Student: What are we starting from?

Tutor: The target is a guanylate cyclase from Polaromonas, possibly just one domain: MALQEHQQELDQQLAQFHRAFECGGLHGALHYLNARTSFRYTAIYRLDGQMMRNIFLYDRQGENPTSLSEVPLGDSFCQFVLRDNGFNTANSANDVRLLGNPYQGVLNSYYGLPLSRKAGTIYGTFCHFDVLPMEIPDSEIALLEAVSPMLMDQLD

The binder is a nanobody, numbered sequentially along its chain: QVQLQESGGGLVQAGDSLRLSCTTSGSISDIYGMGWFRQAPGEEREFGASINSGGSTNYADSVKGRFTISRDNAKNTVYLQMNSLKAEDTAVYYCAAVSPPRRGSPGDYAYWGQGTQVTVSS

The two are predicted to dock like this:
Amino acid sequence: MALQEHQQELDQQLAQFHRAFECGGLHGALHYLNARTSFRYTAIYRLDGQMMRNIFLYDRQGENPTSLSEVPLGDSFCQFVLRDNGFNTANSANDVRLLGNPYQGVLNSYYGLPLSRKAGTIYGTFCHFDVLPMEIPDSEIALLEAVSPMLMDQLD
Amino acid sequence: QVQLQESGGGLVQAGDSLRLSCTTSGSISDIYGMGWFRQAPGEEREFGASINSGGSTNYADSVKGRFTISRDNAKNTVYLQMNSLKAEDTAVYYCAAVSPPRRGSPGDYAYWGQGTQVTVSS
Repeated sequence: MALQEHQQELDQQLAQFHRAFECGGLHGALHYLNARTSFRYTAIYRLDGQMMRNIFLYDRQGENPTSLSEVPLGDSFCQFVLRDNGFNTANSANDVRLLGNPYQGVLNSYYGLPLSRKAGTIYGTFCHFDVLPMEIPDSEIALLEAVSPMLMDQLD
Repeated sequence: QVQLQESGGGLVQAGDSLRLSCTTSGSISDIYGMGWFRQAPGEEREFGASINSGGSTNYADSVKGRFTISRDNAKNTVYLQMNSLKAEDTAVYYCAAVSPPRRGSPGDYAYWGQGTQVTVSS
């Protein structure tokens, strides 16, 4: 019973994602994904050598700060996404894994997954994040994993 | 295997200073961050201060301006200088160190000391 309810929810979410994508392209898709959560930011970063460069940033507050436009891989949470095939912290300030990272306590919540090209090489990351602590439900993670290949179809 | 040994805890009066030390030993040389967490009775462990291999430091708001973390690489030791101590600083202080994860083992990045008690009486 619970498995059937999860599958029905995922199927509905995929249909909603497809409609958002048809209506607004990649921007519509990111808006839909962000709107499902309380995270302030949803972003796509491309790996360029040792730098992570922002390709898309959705800021639900509309301020769109430029301080997030690029960051060295070794200073970012993206390094853990790429190394561990995903990274999730609900309160970075108290997350021992981030000891010594310059964004510990600055970006207090973060979920990211790797984005791979069709050839299997790493493109970069998709992420939700916020300055406030918060959690991401497992059902939302399942949706993000299901839609990530379609996001890649719209990236070079 | 990395081992961490804390020292310097004890009982002090409000307004006093105390310096904690944490010495690393063992075979791991790729530690990229070290720092201190603290845990008061009945509370969750919380971040206090950190320093990375490049010397950059970070502090919890509750200790900023009063605590200073520093590192002596020649001694493999990290210090926490705690000034203007308050009763609310009473806790067990744990040293922690992090290294890159081993392949396929998320979550096992950290090494912890056994903790040292700091008690600040009014």

Every structure and binding change here is a computational prediction, not an observation.

Student: How does the nanobody sit?

Tutor: It covers a target loop, with binder F37, V98, A110 and W112 around target V96, and F37, F47, S50 and V98 against target L99. In CDR3, P101 rests on the target's helical R83, and Y109 hydrogen-bonds to target D84.

Student: What does the swap S50R do in CDR2?

Tutor: It is predicted to bind much worse. Serine lies against target L99, whereas the arginine candidate has no reliable pose. The long side chain may not fit these surroundings.

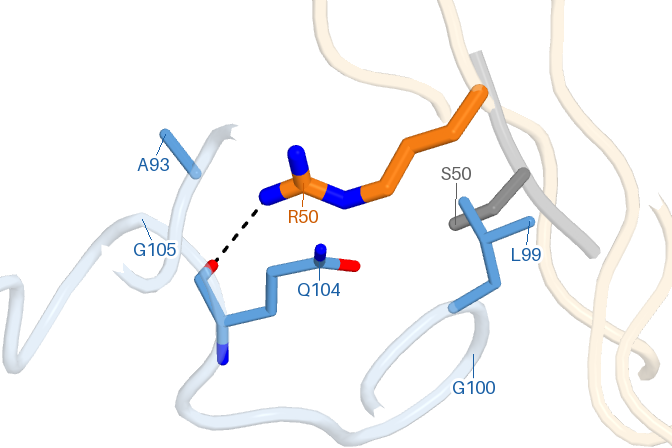
S50R near target L99 and Q104, with the old side chain gray, the new one orange and target residues blue. Here and below, any dashes link polar atoms that lie close in one sampled model; the discussion ignores those that don't recur across predictions.

Student: And G35A, in CDR1?

Tutor: The modelled interface deteriorates sharply. Glycine only grazes target L99, yet alanine leaves the placement uncertain. Perhaps even a methyl group is too much here.

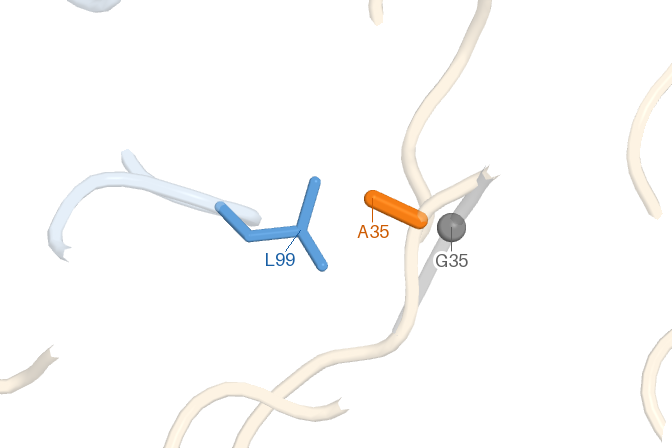
G35A beside target L99, overlaid on the earlier pose.

Student: What about P101H in CDR3?

Tutor: That is computed to be very unfavorable. No convincing complex forms, possibly because proline both meets target R83 and stiffens the binder's loop.

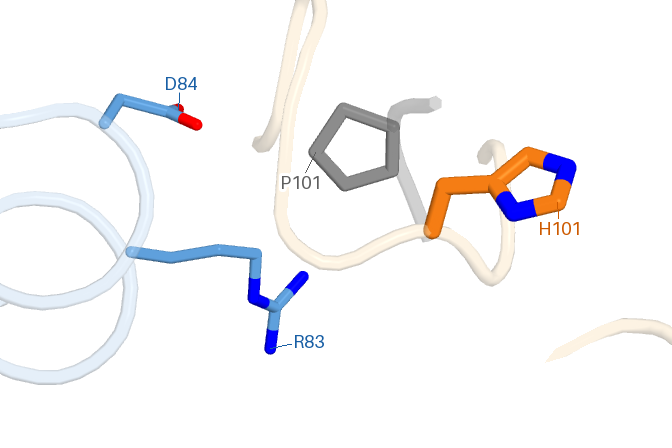
P101H near target R83 and D84, overlaid on the earlier pose.

Student: How does A110V fare in CDR3?

Tutor: It is predicted to bind better and becomes the baseline. Alanine touches target V96, while valine also reaches R97, plausibly filling spare room with nonpolar bulk. Elsewhere, binder R45 gains a backbone hydrogen bond to target N94, and binder N58 loses its bond to target Q104.

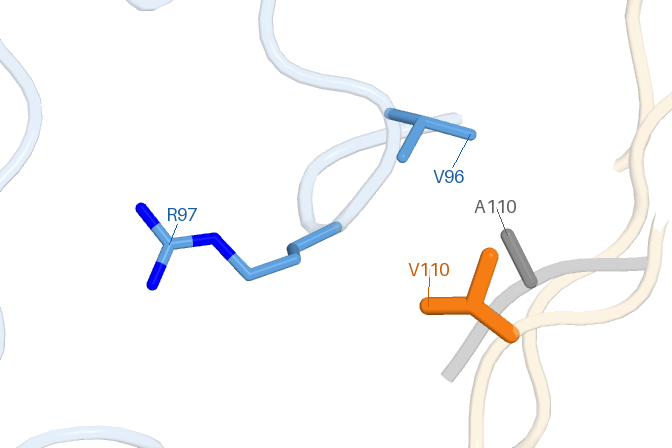
A110V against target V96 and R97.

Student: What if Y32K, S50R and P106L come together?

Tutor: The modelled interface improves greatly, and all three join the baseline. In CDR1, lysine keeps tyrosine's hydrogen bond to the target's G74 backbone and its contact with G100, but leaves N101. Arginine retains target L99, adds Q104 and bonds to the A93 backbone. In CDR3, where proline hardly meets the target, leucine nestles against its L73, L82 and R83, a good match for a greasy side chain.

Binder G107 also gains a backbone bond to target R83, while binder R45 and F47 lose theirs to target N94, and F47 leaves target L99. No single swap can take the credit, but arginine's earlier result suggests that its value depends on context.

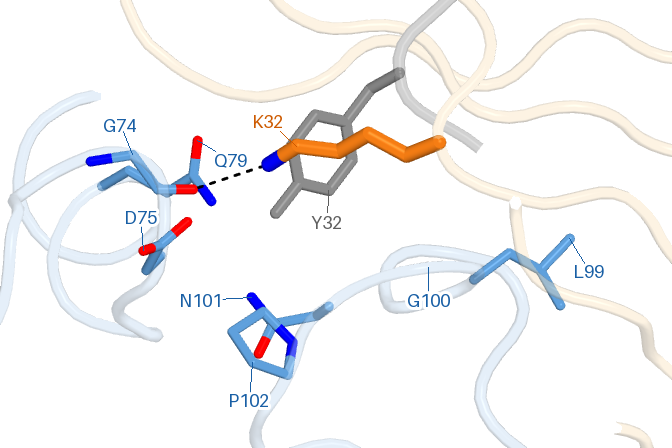
Y32K near target G74, G100 and N101.

Student: What happens with A96Q, at the base of CDR3?

Tutor: Predicted binding is far worse, with no dependable pose. Alanine sits at the edge of target V96 and L99, where glutamine may be too large or too polar.

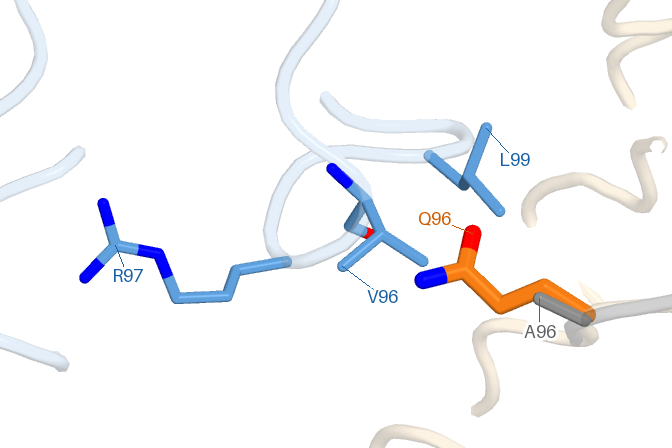
A96Q near target V96 and L99, overlaid on the earlier pose.

Student: And G33S with L106K and G107P?

Tutor: The trio is computed to be strongly unfavorable, and the placement becomes unclear. Serine adds bulk near target L99 and G100, lysine brings charge to target L73 and L82, and proline constrains a backbone that bonds to target R83. Any could be responsible.

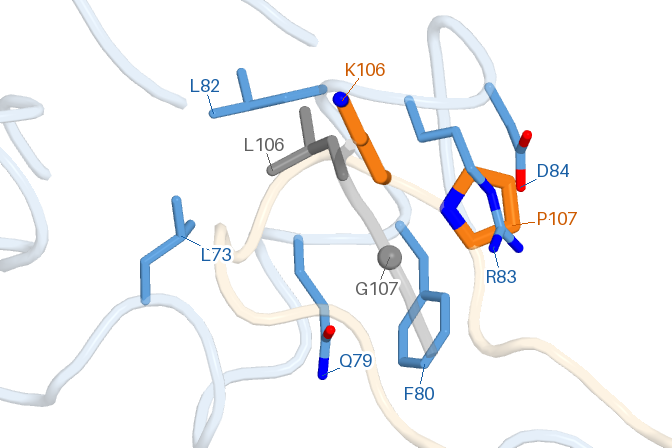
L106K and G107P near target L73, L82 and R83, overlaid on the earlier pose.

Student: What does K32G do?

Tutor: The modelled interface deteriorates badly, leaving no trustworthy pose. Glycine has no side chain to reach the target's G74 backbone or lean on G100, which may explain it.

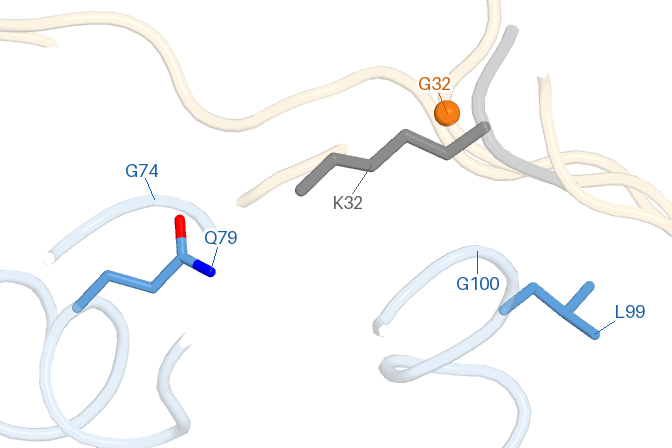
K32G near target G74 and G100.

Student: Suppose we reverse a swap, with V110A?

Tutor: That candidate is predicted to bind far worse and cannot be placed reliably. Valine's packing against target V96 and R97 seems to matter in this baseline too.

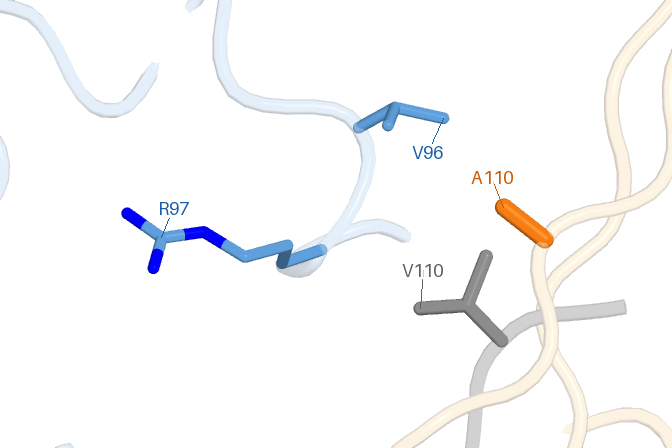
V110A beside target V96 and R97.

Student: How about G107S?

Tutor: It is computed to be highly unfavorable. Glycine bonds to target R83 through its backbone. Serine also bonds to R83 and packs against it, Q79 and F80, while binder R50 gains a bond to target Q104. Those contacts don't explain the loss, though the loop may need glycine's flexibility.

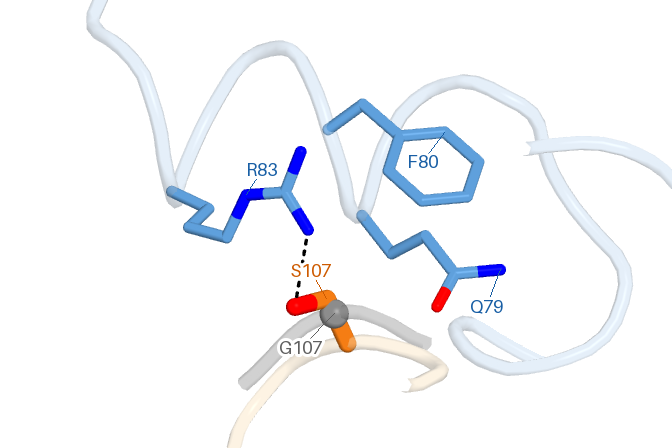
G107S among target Q79, F80 and R83.

Student: What comes of R50T, A96I and G107T?

Tutor: Together they are predicted to bind much worse, with no settled pose. Threonine 50 is probably too short to reach the target's A93 backbone, and the other swaps put branched side chains where tiny residues sit. Their effects can't be separated.

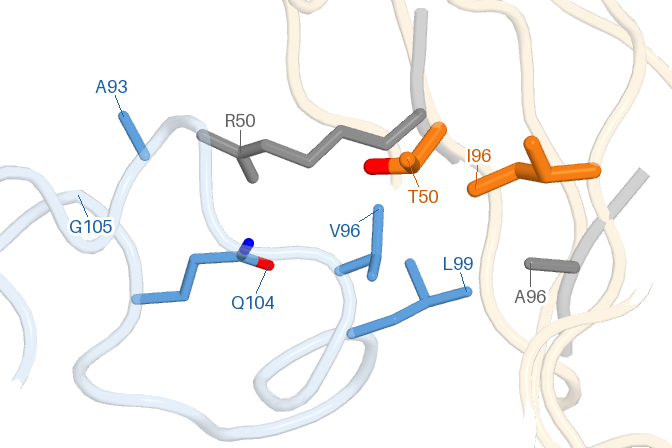
R50T and A96I near target A93, V96 and L99.

Student: And G33T alone, in CDR1?

Tutor: The modelled interface deteriorates severely, and the pose is uncertain. Glycine just brushes target L99 and G100, so there may be no room for a side chain.

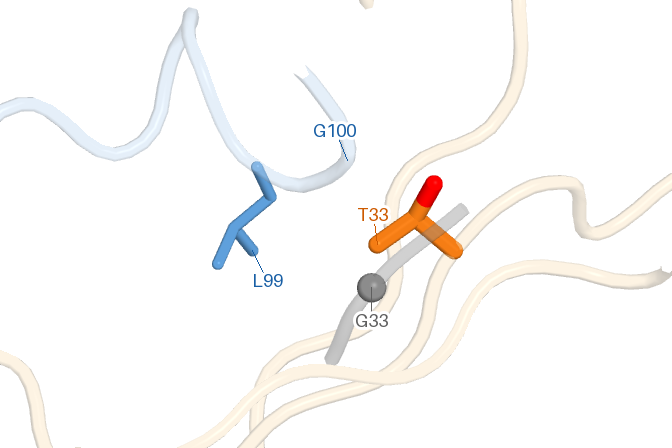
G33T beside target L99 and G100.

Student: What about M34F, V98F and D108E?

Tutor: This combination is computed to be very unfavorable and yields no credible complex. Two bulky rings replace residues bordering target L99. Glutamate lengthens an aspartate that hydrogen-bonds to target Q79 and R83 and rests on F80. Crowding or misaligned bonds could each contribute.

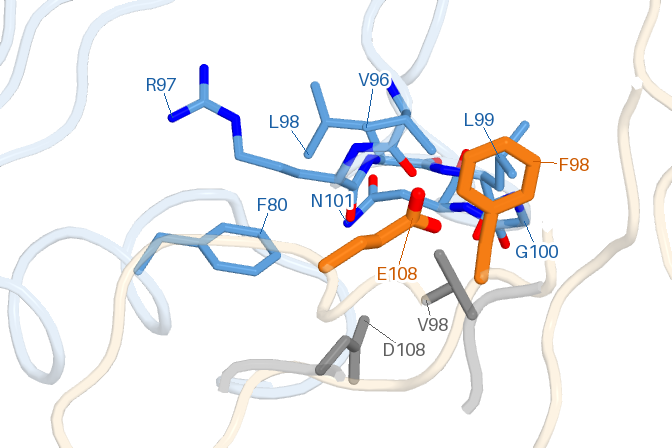
D108E and V98F near target F80 and L99, overlaid on the earlier pose.

Student: How do R50V, V98T and L106I fare?

Tutor: Predicted binding is far worse, and no clear pose emerges. Valine cannot make arginine's bond to target A93, threonine puts a hydroxyl by target L99, and isoleucine changes the shape offered to target L73 and L82. None is isolated as the cause.

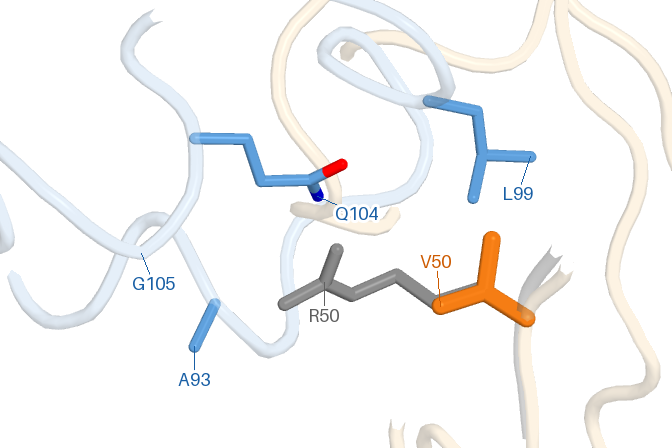
R50V near target A93, L99 and Q104, overlaid on the earlier pose.

Student: What does G35V do?

Tutor: It is computed to be strongly unfavorable. Like alanine, valine leaves the placement in doubt, consistent with a tight space beside target L99.

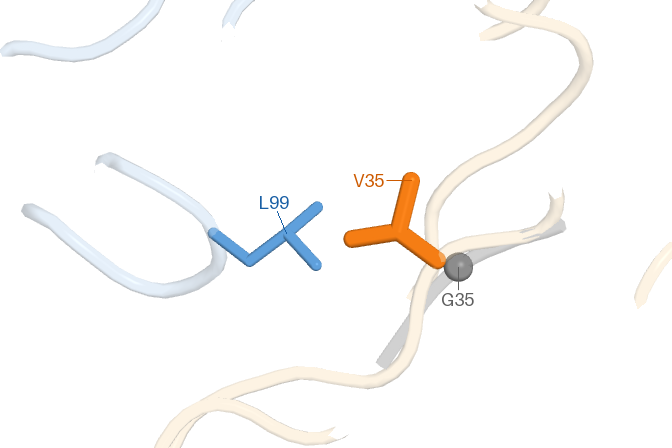
G35V beside target L99, overlaid on the earlier pose.

Student: And Y109L, in CDR3?

Tutor: The modelled interface improves, so this becomes the baseline. By now tyrosine only skims target R83, and leucine does the same, so the contacts don't account for the gain.

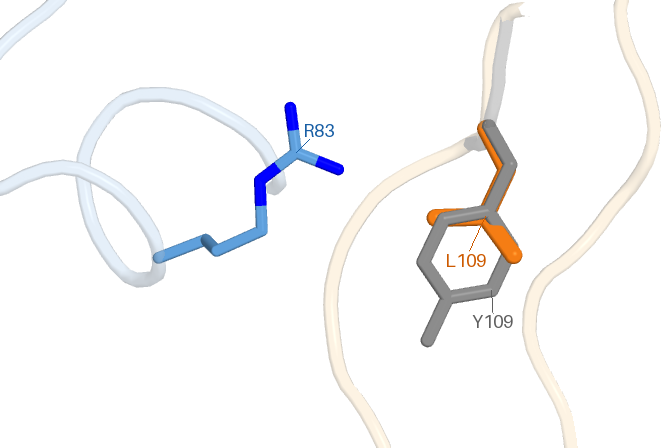
Y109L near target R83.

Student: What happens with K32I?

Tutor: It is predicted to bind much worse, without a reliable pose. Unlike lysine or tyrosine, isoleucine has no polar tip for the target's G74 backbone, a likely reason.

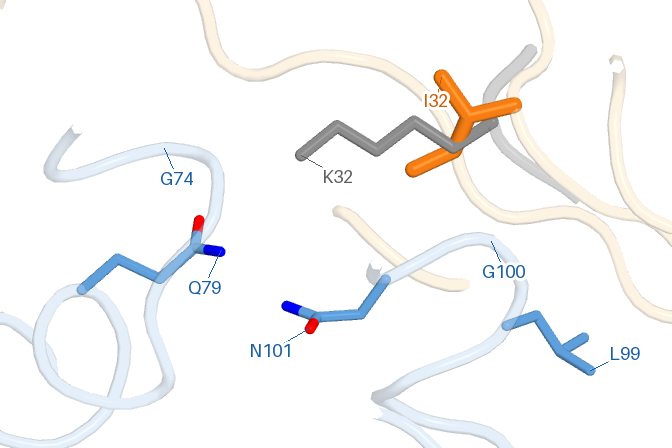
K32I near target G74 and G100, overlaid on the earlier pose.

Student: How about R50W?

Tutor: The modelled interface deteriorates sharply, and the placement is unresolved. Arginine here bonds to target Q104 and the A93 backbone while lying along L99. A rigid ring probably can't do all three.

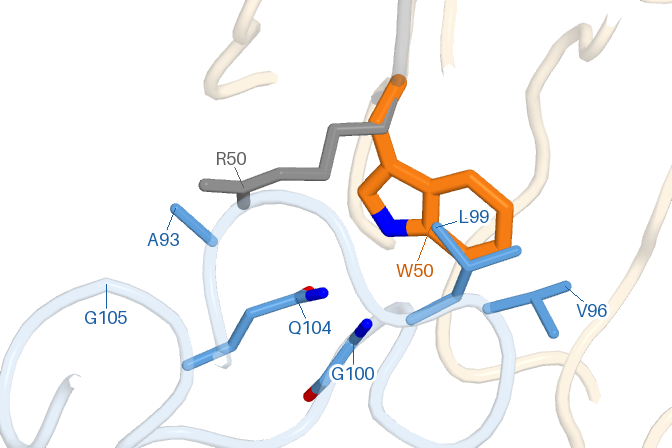
R50W near target A93, L99 and Q104.

Student: Which design comes out best overall?

Tutor: The one carrying Y32K, S50R, P106L, Y109L and A110V. It has a confidently modelled interface and is predicted to bind far better than the start.

Its sequence is: QVQLQESGGGLVQAGDSLRLSCTTSGSISDIKGMGWFRQAPGEEREFGARINSGGSTNYADSVKGRFTISRDNAKNTVYLQMNSLKAEDTAVYYCAAVSPPRRGSLGDLVYWGQGTQVTVSS

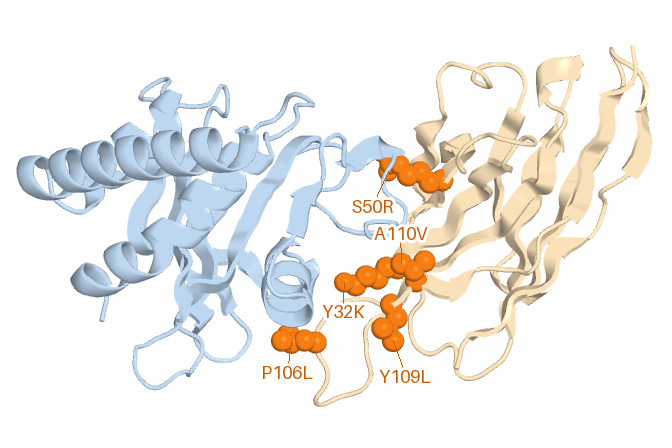
The final complex, with the target pale blue, the binder pale orange and changed side chains as orange spheres.

Student: So what does this target want from a binder?

Tutor: The predictions favor nonpolar cover for its V96 and L99, from binder F37, V98, V110 and W112, with valine preferred to alanine at 110. Around that, they favor long hydrogen-bond donors: binder K32 for the target's G74 backbone, and R50 for its A93 backbone and Q104, though arginine appears to need its companion swaps.

Along the target's helix, binder L106 covers L73 and L82, while binder G107 and D108 supply hydrogen bonds to R83, and D108 to Q79. The evidence for L106 and D108 comes from contacts and combined swaps. Leucine is favored over tyrosine at binder 109, for unclear reasons.

The predictions argue against enlarging binder G33, G35, A96 or G107, putting histidine at 101, or removing the polar reach at 32 and 50, even when a swap adds contacts, as serine does at 107.